# Reading a Binder Interface on Mini-Ribonuclease 3

How does a small helical protein hold a surface that is greasy in one place and charged in the next? The target here is Mini-ribonuclease 3 from Ruminococcus, and the site mixes leucine, alanine, phenylalanine and methionine with glutamines, acids, arginines and a polar loop. A good partner must bury the greasy part without leaving charges badly matched. Everything below, structures and outcomes alike, comes from computation; no experiment has tested it.

Target sequence: MEPLTQAQARQYSPMALAFLGDSVYEVMVREYLLRQANQPAAKLHDQKVQLVCAAFQAAAAERLLPHLTEDEAGVYKRGRNANNTVPRHTSAQDYHRATGLESLFGYLHLTGAGERLEELFEIVMHTGETPAEE

Starting binder, a minibinder: DEEEEYYLELFEELDELAEESGDEEIYEAVNAANVAYNLLKLAREPYEDEEEDEEEEDEEDREQRERLEKMFRENARYFAERVEELLRELRSQ

The predicted pose of the binder on its target:
């Protein structure tokens, strides 16, 4: 399919972008895990659950912010600010940040920015270290 | 594992506090502690060769699994530090 322009992709609601981005992000996580080692599917699923949860995505989103272009940050912020129902006993901030991340991934997918997605995903997976990369 | 048990107990304590207060900032700490616990548990479990698996893991596969274990452990430390930071902020209120 031919990529959309940034203007075309921005016409979708933040929740529609997150709807797509949820799958884009999860596919990237699943492929990452699959490529690491030959593991039983049950272990792959257990690992995946932790990497796609709202708390993990929210932490990743905070680390991504300084690396985003103005355009990307705008998409993320619209998704983070989208009005949605937060599950009970859940950090609303984590849930909204996770939604922003998913909206950004959906946007980048629609615009054909595969290399950019890989760049950002690397930061997502390595949010556990504080020192700057050298 | 003492570190796993620490974060599990911390999660349970914070979860109880969050339910008593309804404070969403405490739920952020609850979730961070839970993620720390689960990532530490995953770092311990995925590399255990407990299965009677006839497939042998070559050296490259072993190195990749060790990197995955390290990734889980490093992210667990990130969430542990996040919990500590959130607790300091809550206490300063």
């Amino acid at each position: 399919m031919e990529p959309l322009t940034q203007a075309q992709a921005r016409q979708y609601s933040p929740m529609a972008l997150a709807f797509l981005g949820d799958s884009v992000y999860e596919v990237m996580v699943r492929e990452y895990l699959l490529r690491q080692a030959n593991q039983p599917a049950a272990k792959l699923h257990d690992q995946k659950v932790q990497l796609v949860c709202a708390a993990f995505q929210a932490a990743a989103a905070e680390r991504l912010l300084p690396h985003l272009t103005e355009d990307e940050a705008g998409v993320y912020k619209r998704g983070r600010n989208a009005n949605n129902t937060v599950p009970r006993h859940t950090s609303a901030q984590d849930y909204h940040r996770a939604t922003g991340l998913e909206s950004l991934f959906g946007y980048l997918h629609l615009t054909g920015a595969g290399e950019r997605l890989e760049e950002l995903f690397e930061i997502v997976m390595h949010t556990g270290e504080t020192p700057a990369e050298e | 594992d003492e570190e796993e048990e620490y974060y599990l107990e911390l999660f349970e304590e914070l979860d109880e506090l969050a339910e008593e207060s309804g404070d969403e900032e405490i739920y952020e700490a609850v979730n961070a502690a839970n993620v720390a616990y689960n990532l530490l548990k995953l770092a311990r479990e995925p590399y255990e060769d407990e299965e009677e698996d006839e497939e042998e893991e070559d050296e490259e596969d072993r190195e990749q699994r060790e990197r995955l274990e390290k990734m889980f452990r490093e992210n667990a430390r990130y969430f542990a530090e996040r919990v500590e930071e959130l607790l300091r902020e809550l206490r300063s209120q």

The binder meets the target mainly through its helices 2 and 3. Its Phe79 packs on the target's Ala55, Phe56 and Ala59, while its Tyr27 reaches the target's His89. Each candidate below changes the parent sequence, meaning the best design so far, by one or more replacements. Only a candidate that ranks better becomes the new parent.

## Helix 3 and the facing part of helix 2

What does L68Y, in the binder's helix 3, do to the starting design?

It ranks about the same, so Leu68 stays. Leu68 packs on the target's Leu33 and Gln36. Tyr68 keeps both, adds Tyr32, and hydrogen-bonds to Gln39 and Gln47. An aromatic ring with a polar hydroxyl seems to suit this mixed patch, yet the extra contacts bring no predicted gain, and the model doesn't show why.

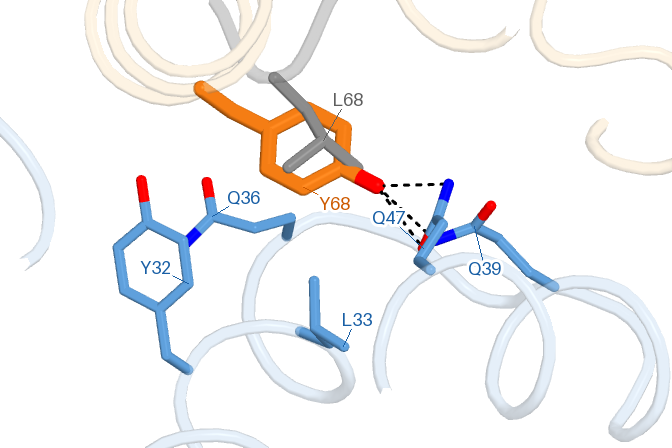
The L68Y replacement, with the old side chain in gray, the new one in orange and target residues Tyr32, Leu33, Gln36, Gln39 and Gln47 in blue. Throughout, dashed lines are the polar contacts of just the one model drawn; a bond that most other predictions lack is treated as absent in the text.

How does the parent sequence respond to E28V, in helix 2?

This candidate ranks worse, and Glu28 is retained. Glu28 forms a salt bridge with the target's Arg97, although the target's acids Glu62 and Asp94 are also near. The model finds no reliable placement for the valine version, so its contacts can't be read. A likely reason for the drop is that valine has no charge to offer Arg97.

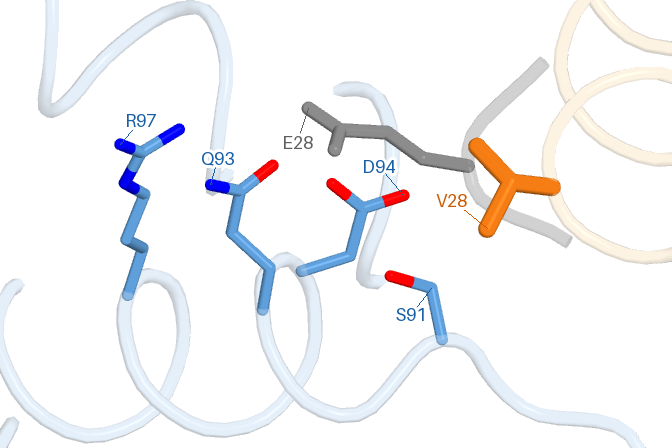
The E28V replacement beside target residues Ser91, Gln93, Asp94 and Arg97.

What follows from E74I, further along helix 3?

The modelled interface improves, and Ile74 enters the parent sequence. Glu74 lies against the target's Glu129, acid beside acid. Ile74 still packs there and also touches Gly128. The gain probably comes from removing that like-charge clash. It comes despite small losses elsewhere, including Asn75's hydrogen bond to the backbone of Met125.

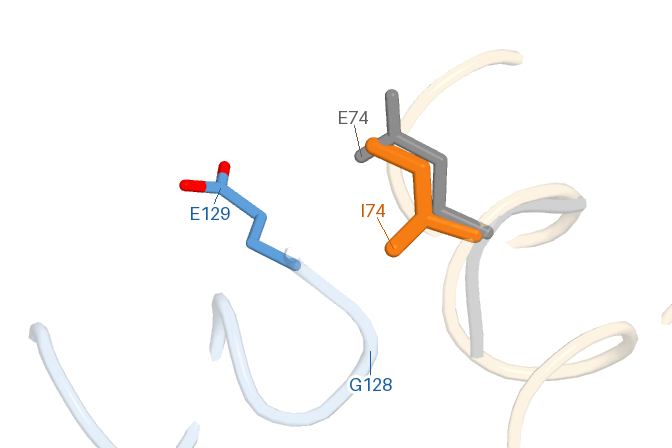
The E74I replacement beside target residues Gly128 and Glu129.

What if four positions change together: L42F in helix 2, with F72L, N75S and Y78H in helix 3?

Together they are expected to hurt, and the parent sequence stands. Phe42 keeps Gln47 and Gln50 and adds Asp46. Leu72, however, has only a faint touch on Gln47, and Ser75 loses both its firm packing on Phe56 and a hydrogen bond to the backbone of Gly128. His78 gives up Ala59 and Gly128 for His126. The smaller side chains at 72 and 75 may leave the surface less well covered, but the four effects can't be separated.

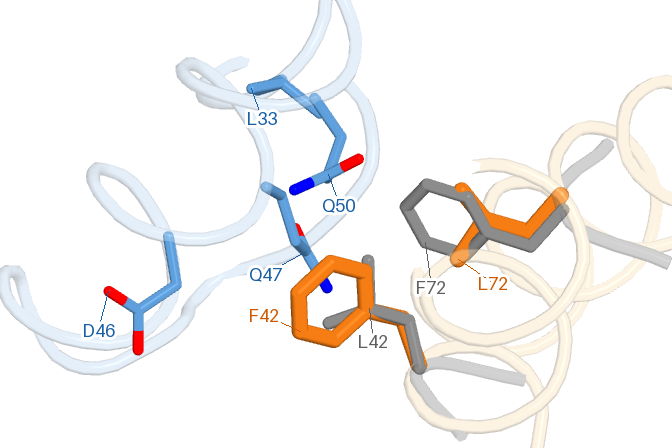
The L42F and F72L replacements beside target residues Leu33, Asp46, Gln47 and Gln50.

## Helix 2 along the polar loop and Gln50

What does E24L do, near the start of helix 2?

It ranks far worse, and Glu24 remains. Glu24 only grazes the target's Ser91 and Ala92, and the leucine version has no dependable modelled position. A greasy side chain may be a poor match for this polar loop, but the loss of such a light contact doesn't account for so large a fall.

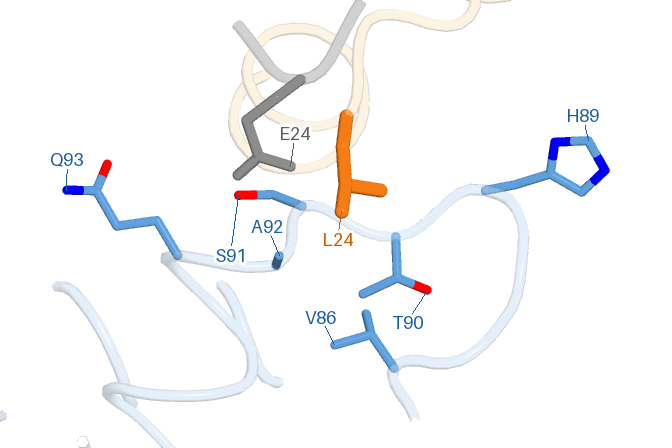
The E24L replacement, laid onto the earlier design's pose, near target residues Val86, His89, Thr90, Ser91, Ala92 and Gln93.

Can helix 2 take E24Q, E28A, N38Y and L39A at once?

The combination is expected to reduce affinity and isn't adopted. Gln24 does gain something, a hydrogen bond from its side chain to the backbone of Ala92. Against that, Ala28 keeps only a trace of Glu28's packing on Ser91, while Tyr38 and Ala39 both lose firm packing on Gln50. Alanine's small size plausibly explains part of the loss at 28 and 39, though no single replacement can be blamed.

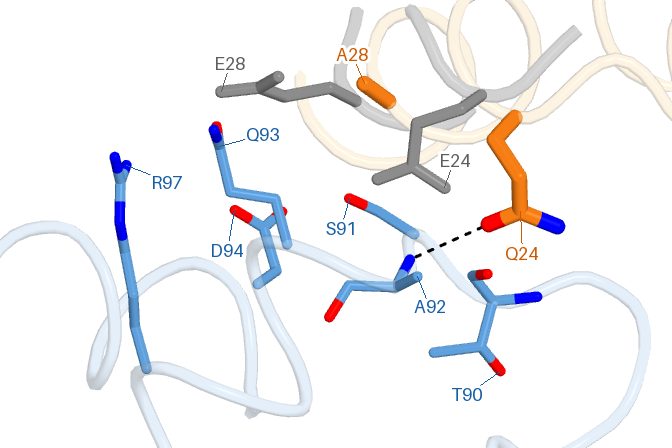
The E24Q and E28A replacements beside target residues Thr90, Ser91, Ala92, Gln93, Asp94 and Arg97.

And E24F, Y27H, E28K and N38H, again all in helix 2?

This group ranks far worse, leaving the parent sequence unchanged. In the parent, Tyr27 hydrogen-bonds to His89 and packs on His89, Thr90 and Ser91; Glu28 packs on Ser91 but sits near the like-charged Asp94; Asn38 packs on Gln50. The model can't settle where the new side chains go. One possible factor is that histidine offers a smaller aromatic surface than tyrosine at 27, but the group doesn't isolate it.

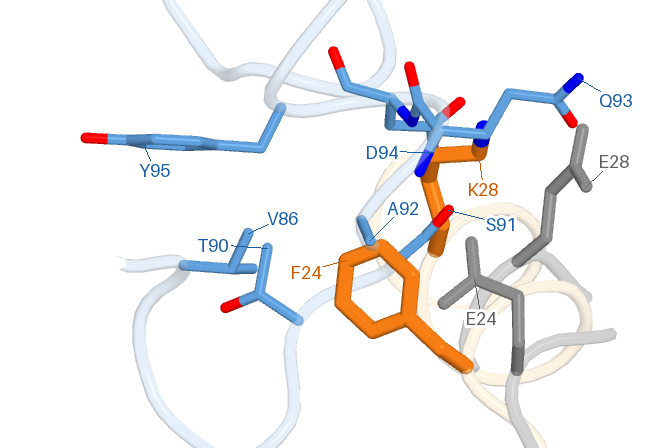
The E24F and E28K replacements, laid onto the earlier design's pose, near target residues Val86, Thr90, Ser91, Ala92, Gln93, Asp94 and Tyr95.

What happens when Y27P in helix 2 is joined by Y78M, F79W and R82A in helix 3?

The modelled interface deteriorates badly, and none of the four is kept. The parent's Tyr27 covers the His89 loop, Tyr78 packs on Ala59 and Gly128, and Phe79 packs on Ala55, Phe56 and Ala59. Arg82 sits near the target's Arg97, an unfavorable pairing of like charges. No trustworthy arrangement emerges for the new set. Proline commonly disrupts helices, so P27 may contribute, but its share can't be told from the others'.

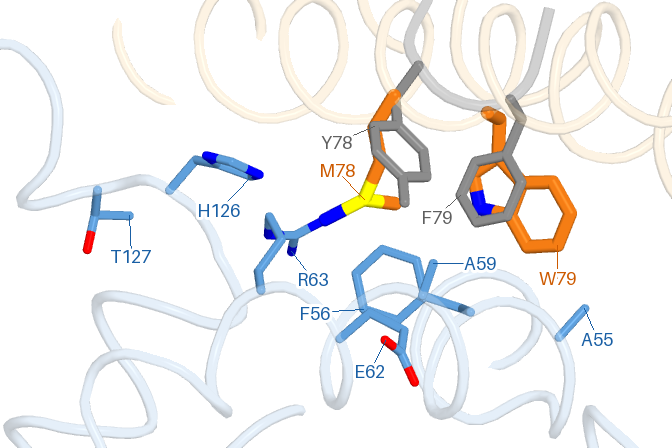
The Y78M and F79W replacements beside target residues Ala55, Phe56, Ala59, Glu62, Arg63, His126 and Thr127.

How does N38F fare alone in helix 2?

Far worse, by the computed ranking, so Asn38 stays. Asn38 packs on the target's Gln50, one polar side chain against another. Phenylalanine can't offer that polar match, which may matter, but the model gives the variant no clear pose, and one lost contact seems too little to explain the size of the drop.

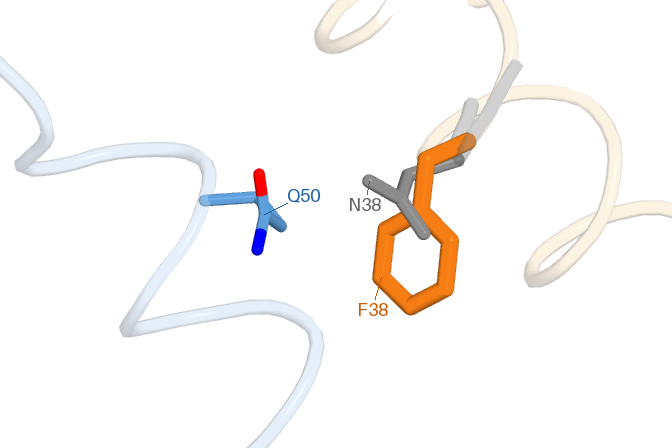
The N38F replacement beside target residue Gln50.

Next door, what does L39M do?

It too is expected to hurt, and by a large margin; Leu39 is kept. Leu39 packs on Gln50, while Met39 can't be placed with confidence. Both side chains are nonpolar and of similar size, so simple chemistry offers no good reason for the result, and neither do the contacts.

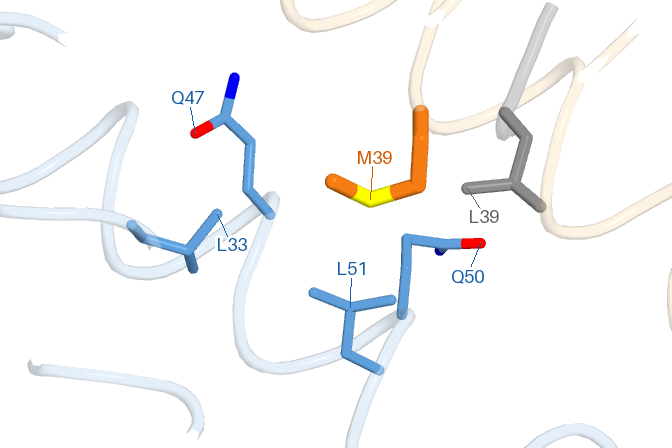
The L39M replacement beside target residues Leu33, Gln47, Gln50 and Leu51.

## Helix 3 near Gln36, and helix 1 at His89

What does L68A do, at a helix 3 position already tried with tyrosine?

The candidate ranks far worse, and Leu68 stays in the parent sequence. Leu68 packs on the target's Gln36 here, and the alanine variant yields no reliable pose. Alanine is much smaller than leucine or tyrosine, so the position probably needs bulk to cover this patch.

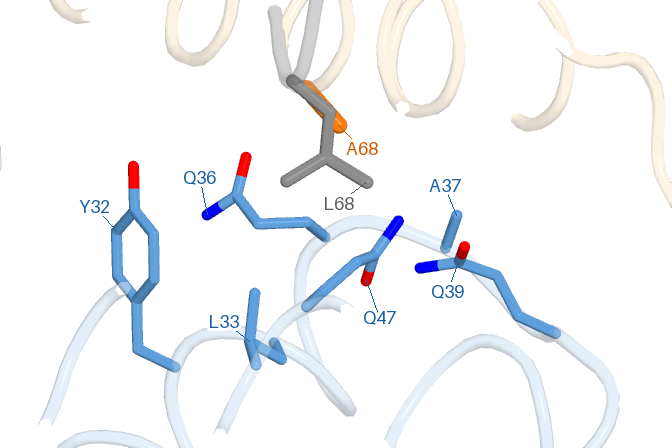
The L68A replacement beside target residues Tyr32, Leu33, Gln36, Ala37, Gln39 and Gln47.

What of E19Y, in helix 1?

It is expected to reduce affinity sharply, and Glu19 is retained. Glu19 hydrogen-bonds to the target's His89 and packs on it. The model is unsure where Tyr19 would sit. Tyrosine lacks glutamate's negative charge, which may be useful beside a histidine, though that is only a partial explanation for so large a change.

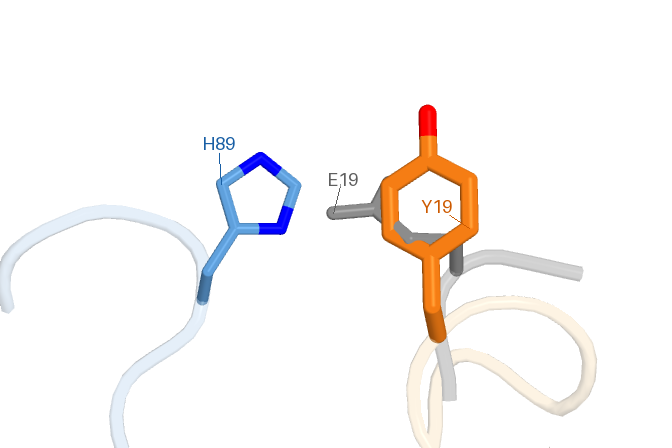
The E19Y replacement, laid onto the earlier design's pose, near target residue His89.

And Q64R, near the start of helix 3?

This replacement ranks better and is carried forward. Gln64 packs on the target's Gln36. Arg64 keeps that packing, and its side chain also hydrogen-bonds to Gln36's backbone. Arginine's longer, charged side chain probably makes the added polar contact possible.

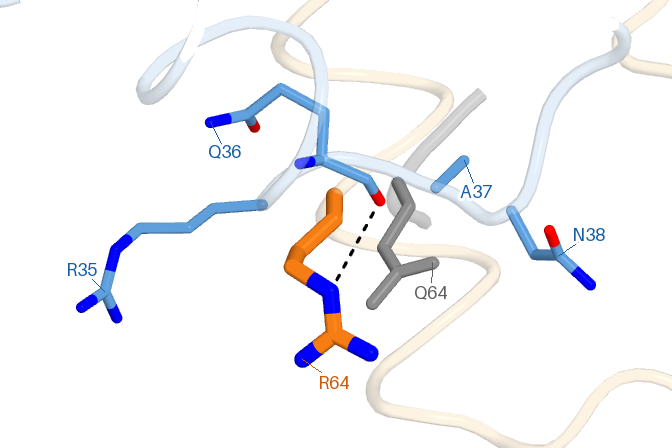
The Q64R replacement beside target residues Arg35, Gln36, Ala37 and Asn38.

What do R64M, L68M, K70R and I74M do together along helix 3?

They rank worse as a set, so the parent sequence keeps Arg64, Leu68, Lys70 and Ile74. Met64 still packs on Gln36 but loses the hydrogen bond to its backbone, as an uncharged, nonpolar side chain would. Met68 exchanges Tyr32 for Gln47 while holding Gln36. Met74 gives up packing on His126 for a faint touch on Thr127. Residue 70 has no steady target contact before or after. The separate contributions remain unknown.

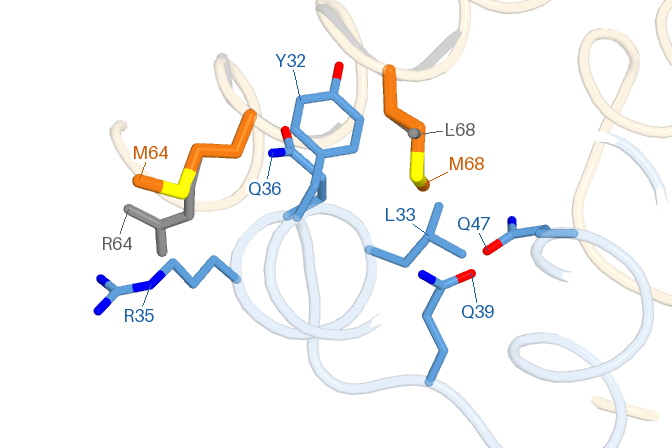
The R64M and L68M replacements beside target residues Tyr32, Leu33, Arg35, Gln36, Gln39 and Gln47.

## Helix 2 facing the acids, and the back of helix 3

What do E24D, E28R, L42F and P46T do, all in helix 2?

The set is expected to enhance affinity, and all four join the parent sequence. Asp24 now packs on Ser91 and Ala92, and its side chain hydrogen-bonds to Ser91 and to the backbones of Ala92 and Gln93. Glu28 had sat near the like-charged Asp94; Arg28 instead forms salt bridges with Glu62 and Asp94, despite having Arg97 close by. Phe42 adds Asp46 to Gln47 and Gln50, while residue 46 makes only slight contact either way. Nearby, Asp49 gains a salt bridge with Lys43. The better charge match at 28 is a likely contributor, but the set doesn't prove it.

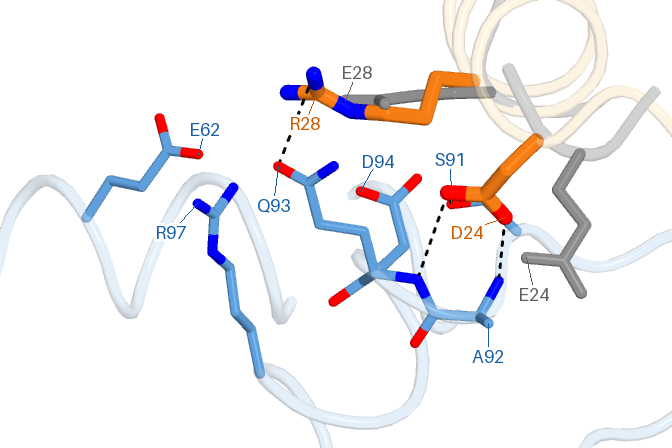
The E24D and E28R replacements beside target residues Glu62, Ser91, Ala92, Gln93, Asp94 and Arg97.

Does V35A, in the middle of helix 2, alter the result?

Hardly: the ranking is about level, and Val35 stays. Val35 lightly touches Gln50, Cys53, Ala55 and Phe56; the smaller Ala35 reaches only Gln50. Elsewhere, Asn38 gains a hydrogen bond to Gln50, while Asp24 loses its packing on Ala92 and its bond to Gln93's backbone. These gains and losses may roughly cancel.

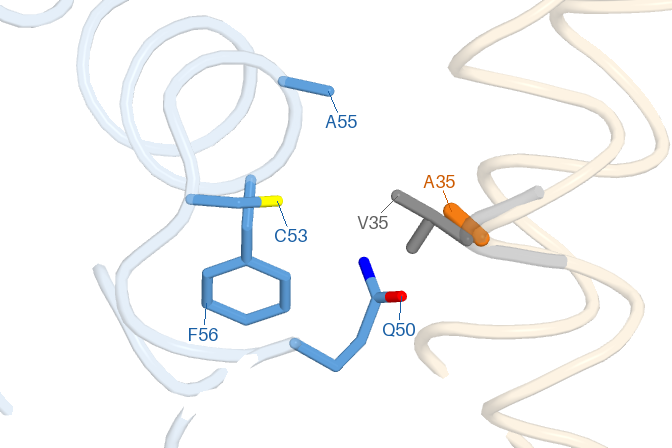
The V35A replacement beside target residues Gln50, Cys53, Ala55 and Phe56.

What if R28Y in helix 2 is combined with D61M, F79L and E81T in helix 3?

The predicted interface is far poorer, and the parent sequence stays as it was. Tyr28 packs on Ser91 and Asp94 but, having no positive charge, loses the salt bridges to Glu62 and Asp94. Leu79 keeps only a weak hold on Ala55, Phe56 and Ala59, where Phe79 packs firmly. Residue 61 loses a slight touch on Gln36, and residue 81 has no steady contact in either version. The losses at 28 and 79 look most relevant, but they arrive together.

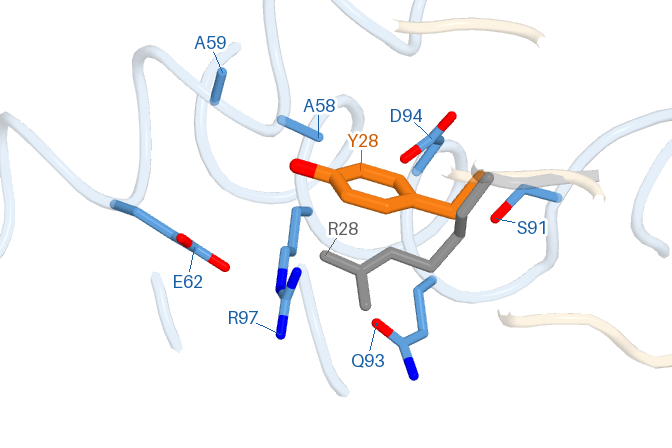
The R28Y replacement beside target residues Ala58, Ala59, Glu62, Ser91, Gln93, Asp94 and Arg97.

And E81R, alone in helix 3?

No real change is predicted, and Glu81 remains. Neither side chain holds a steady target contact, so even a reversal of charge has little to act on here.

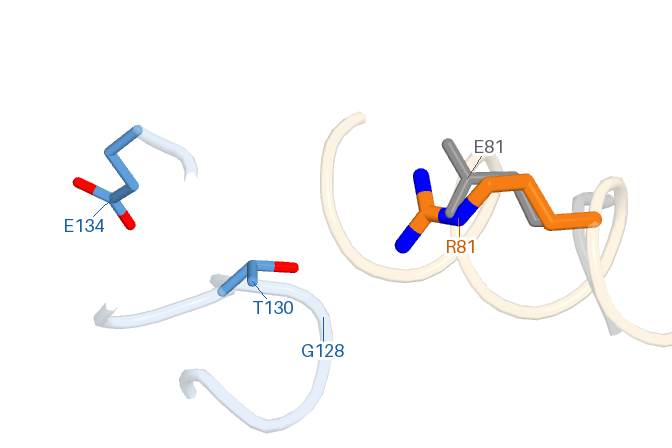
The E81R replacement beside target residues Gly128, Thr130 and Glu134.

The best design overall is therefore the parent sequence carrying E74I, Q64R, E24D, E28R, L42F and P46T. It ranks far better than the starting design, and its modelled interface is confident.

Final binder: DEEEEYYLELFEELDELAEESGDDEIYRAVNAANVAYNLLKFARETYEDEEEDEEEEDEEDRERRERLEKMFRINARYFAERVEELLRELRSQ

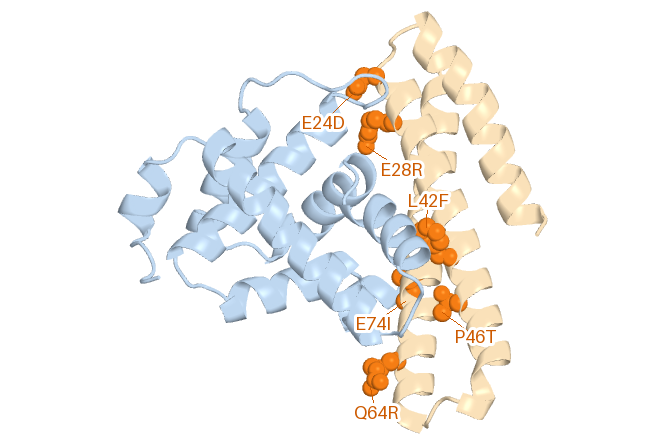
The whole final complex, with the target in pale blue, the binder in pale orange and the side chains that differ from the start shown as orange spheres.

## What this target wants from a binder

The predictions favor a binder whose chemistry changes along the surface. At the target's Ala55, Phe56 and Ala59, they favor an aromatic Phe79; tryptophan and leucine there appear only in losing groups, so the case is suggestive. Position 68 needs bulk: leucine and tyrosine rank level, alanine alone is far worse, and methionine is unproven.

Near the target's Glu62 and Asp94, Arg28 is favored as a positive partner, though it was never tested alone. Valine alone ranks worse at 28, and alanine, lysine and tyrosine appear only in losing groups. At the Ser91 loop, a short acid, Asp24, looks well suited, again within a group, while leucine is far worse. Tyr27 and Glu19 are best left to cover His89.

Arg64 is favored beside Gln36, and a nonpolar Ile74 is preferred to an acid facing Glu129. Asn38 and Leu39, both near Gln50, tolerate little in these predictions, for reasons the contacts don't fully show. Phe42 belongs to one losing group and one winning group, so its own value is uncertain. V35A and E81R change little, which makes those positions poor places to seek gains. Above all, avoid like charges face to face, and avoid trimming side chains that cover the greasy patch.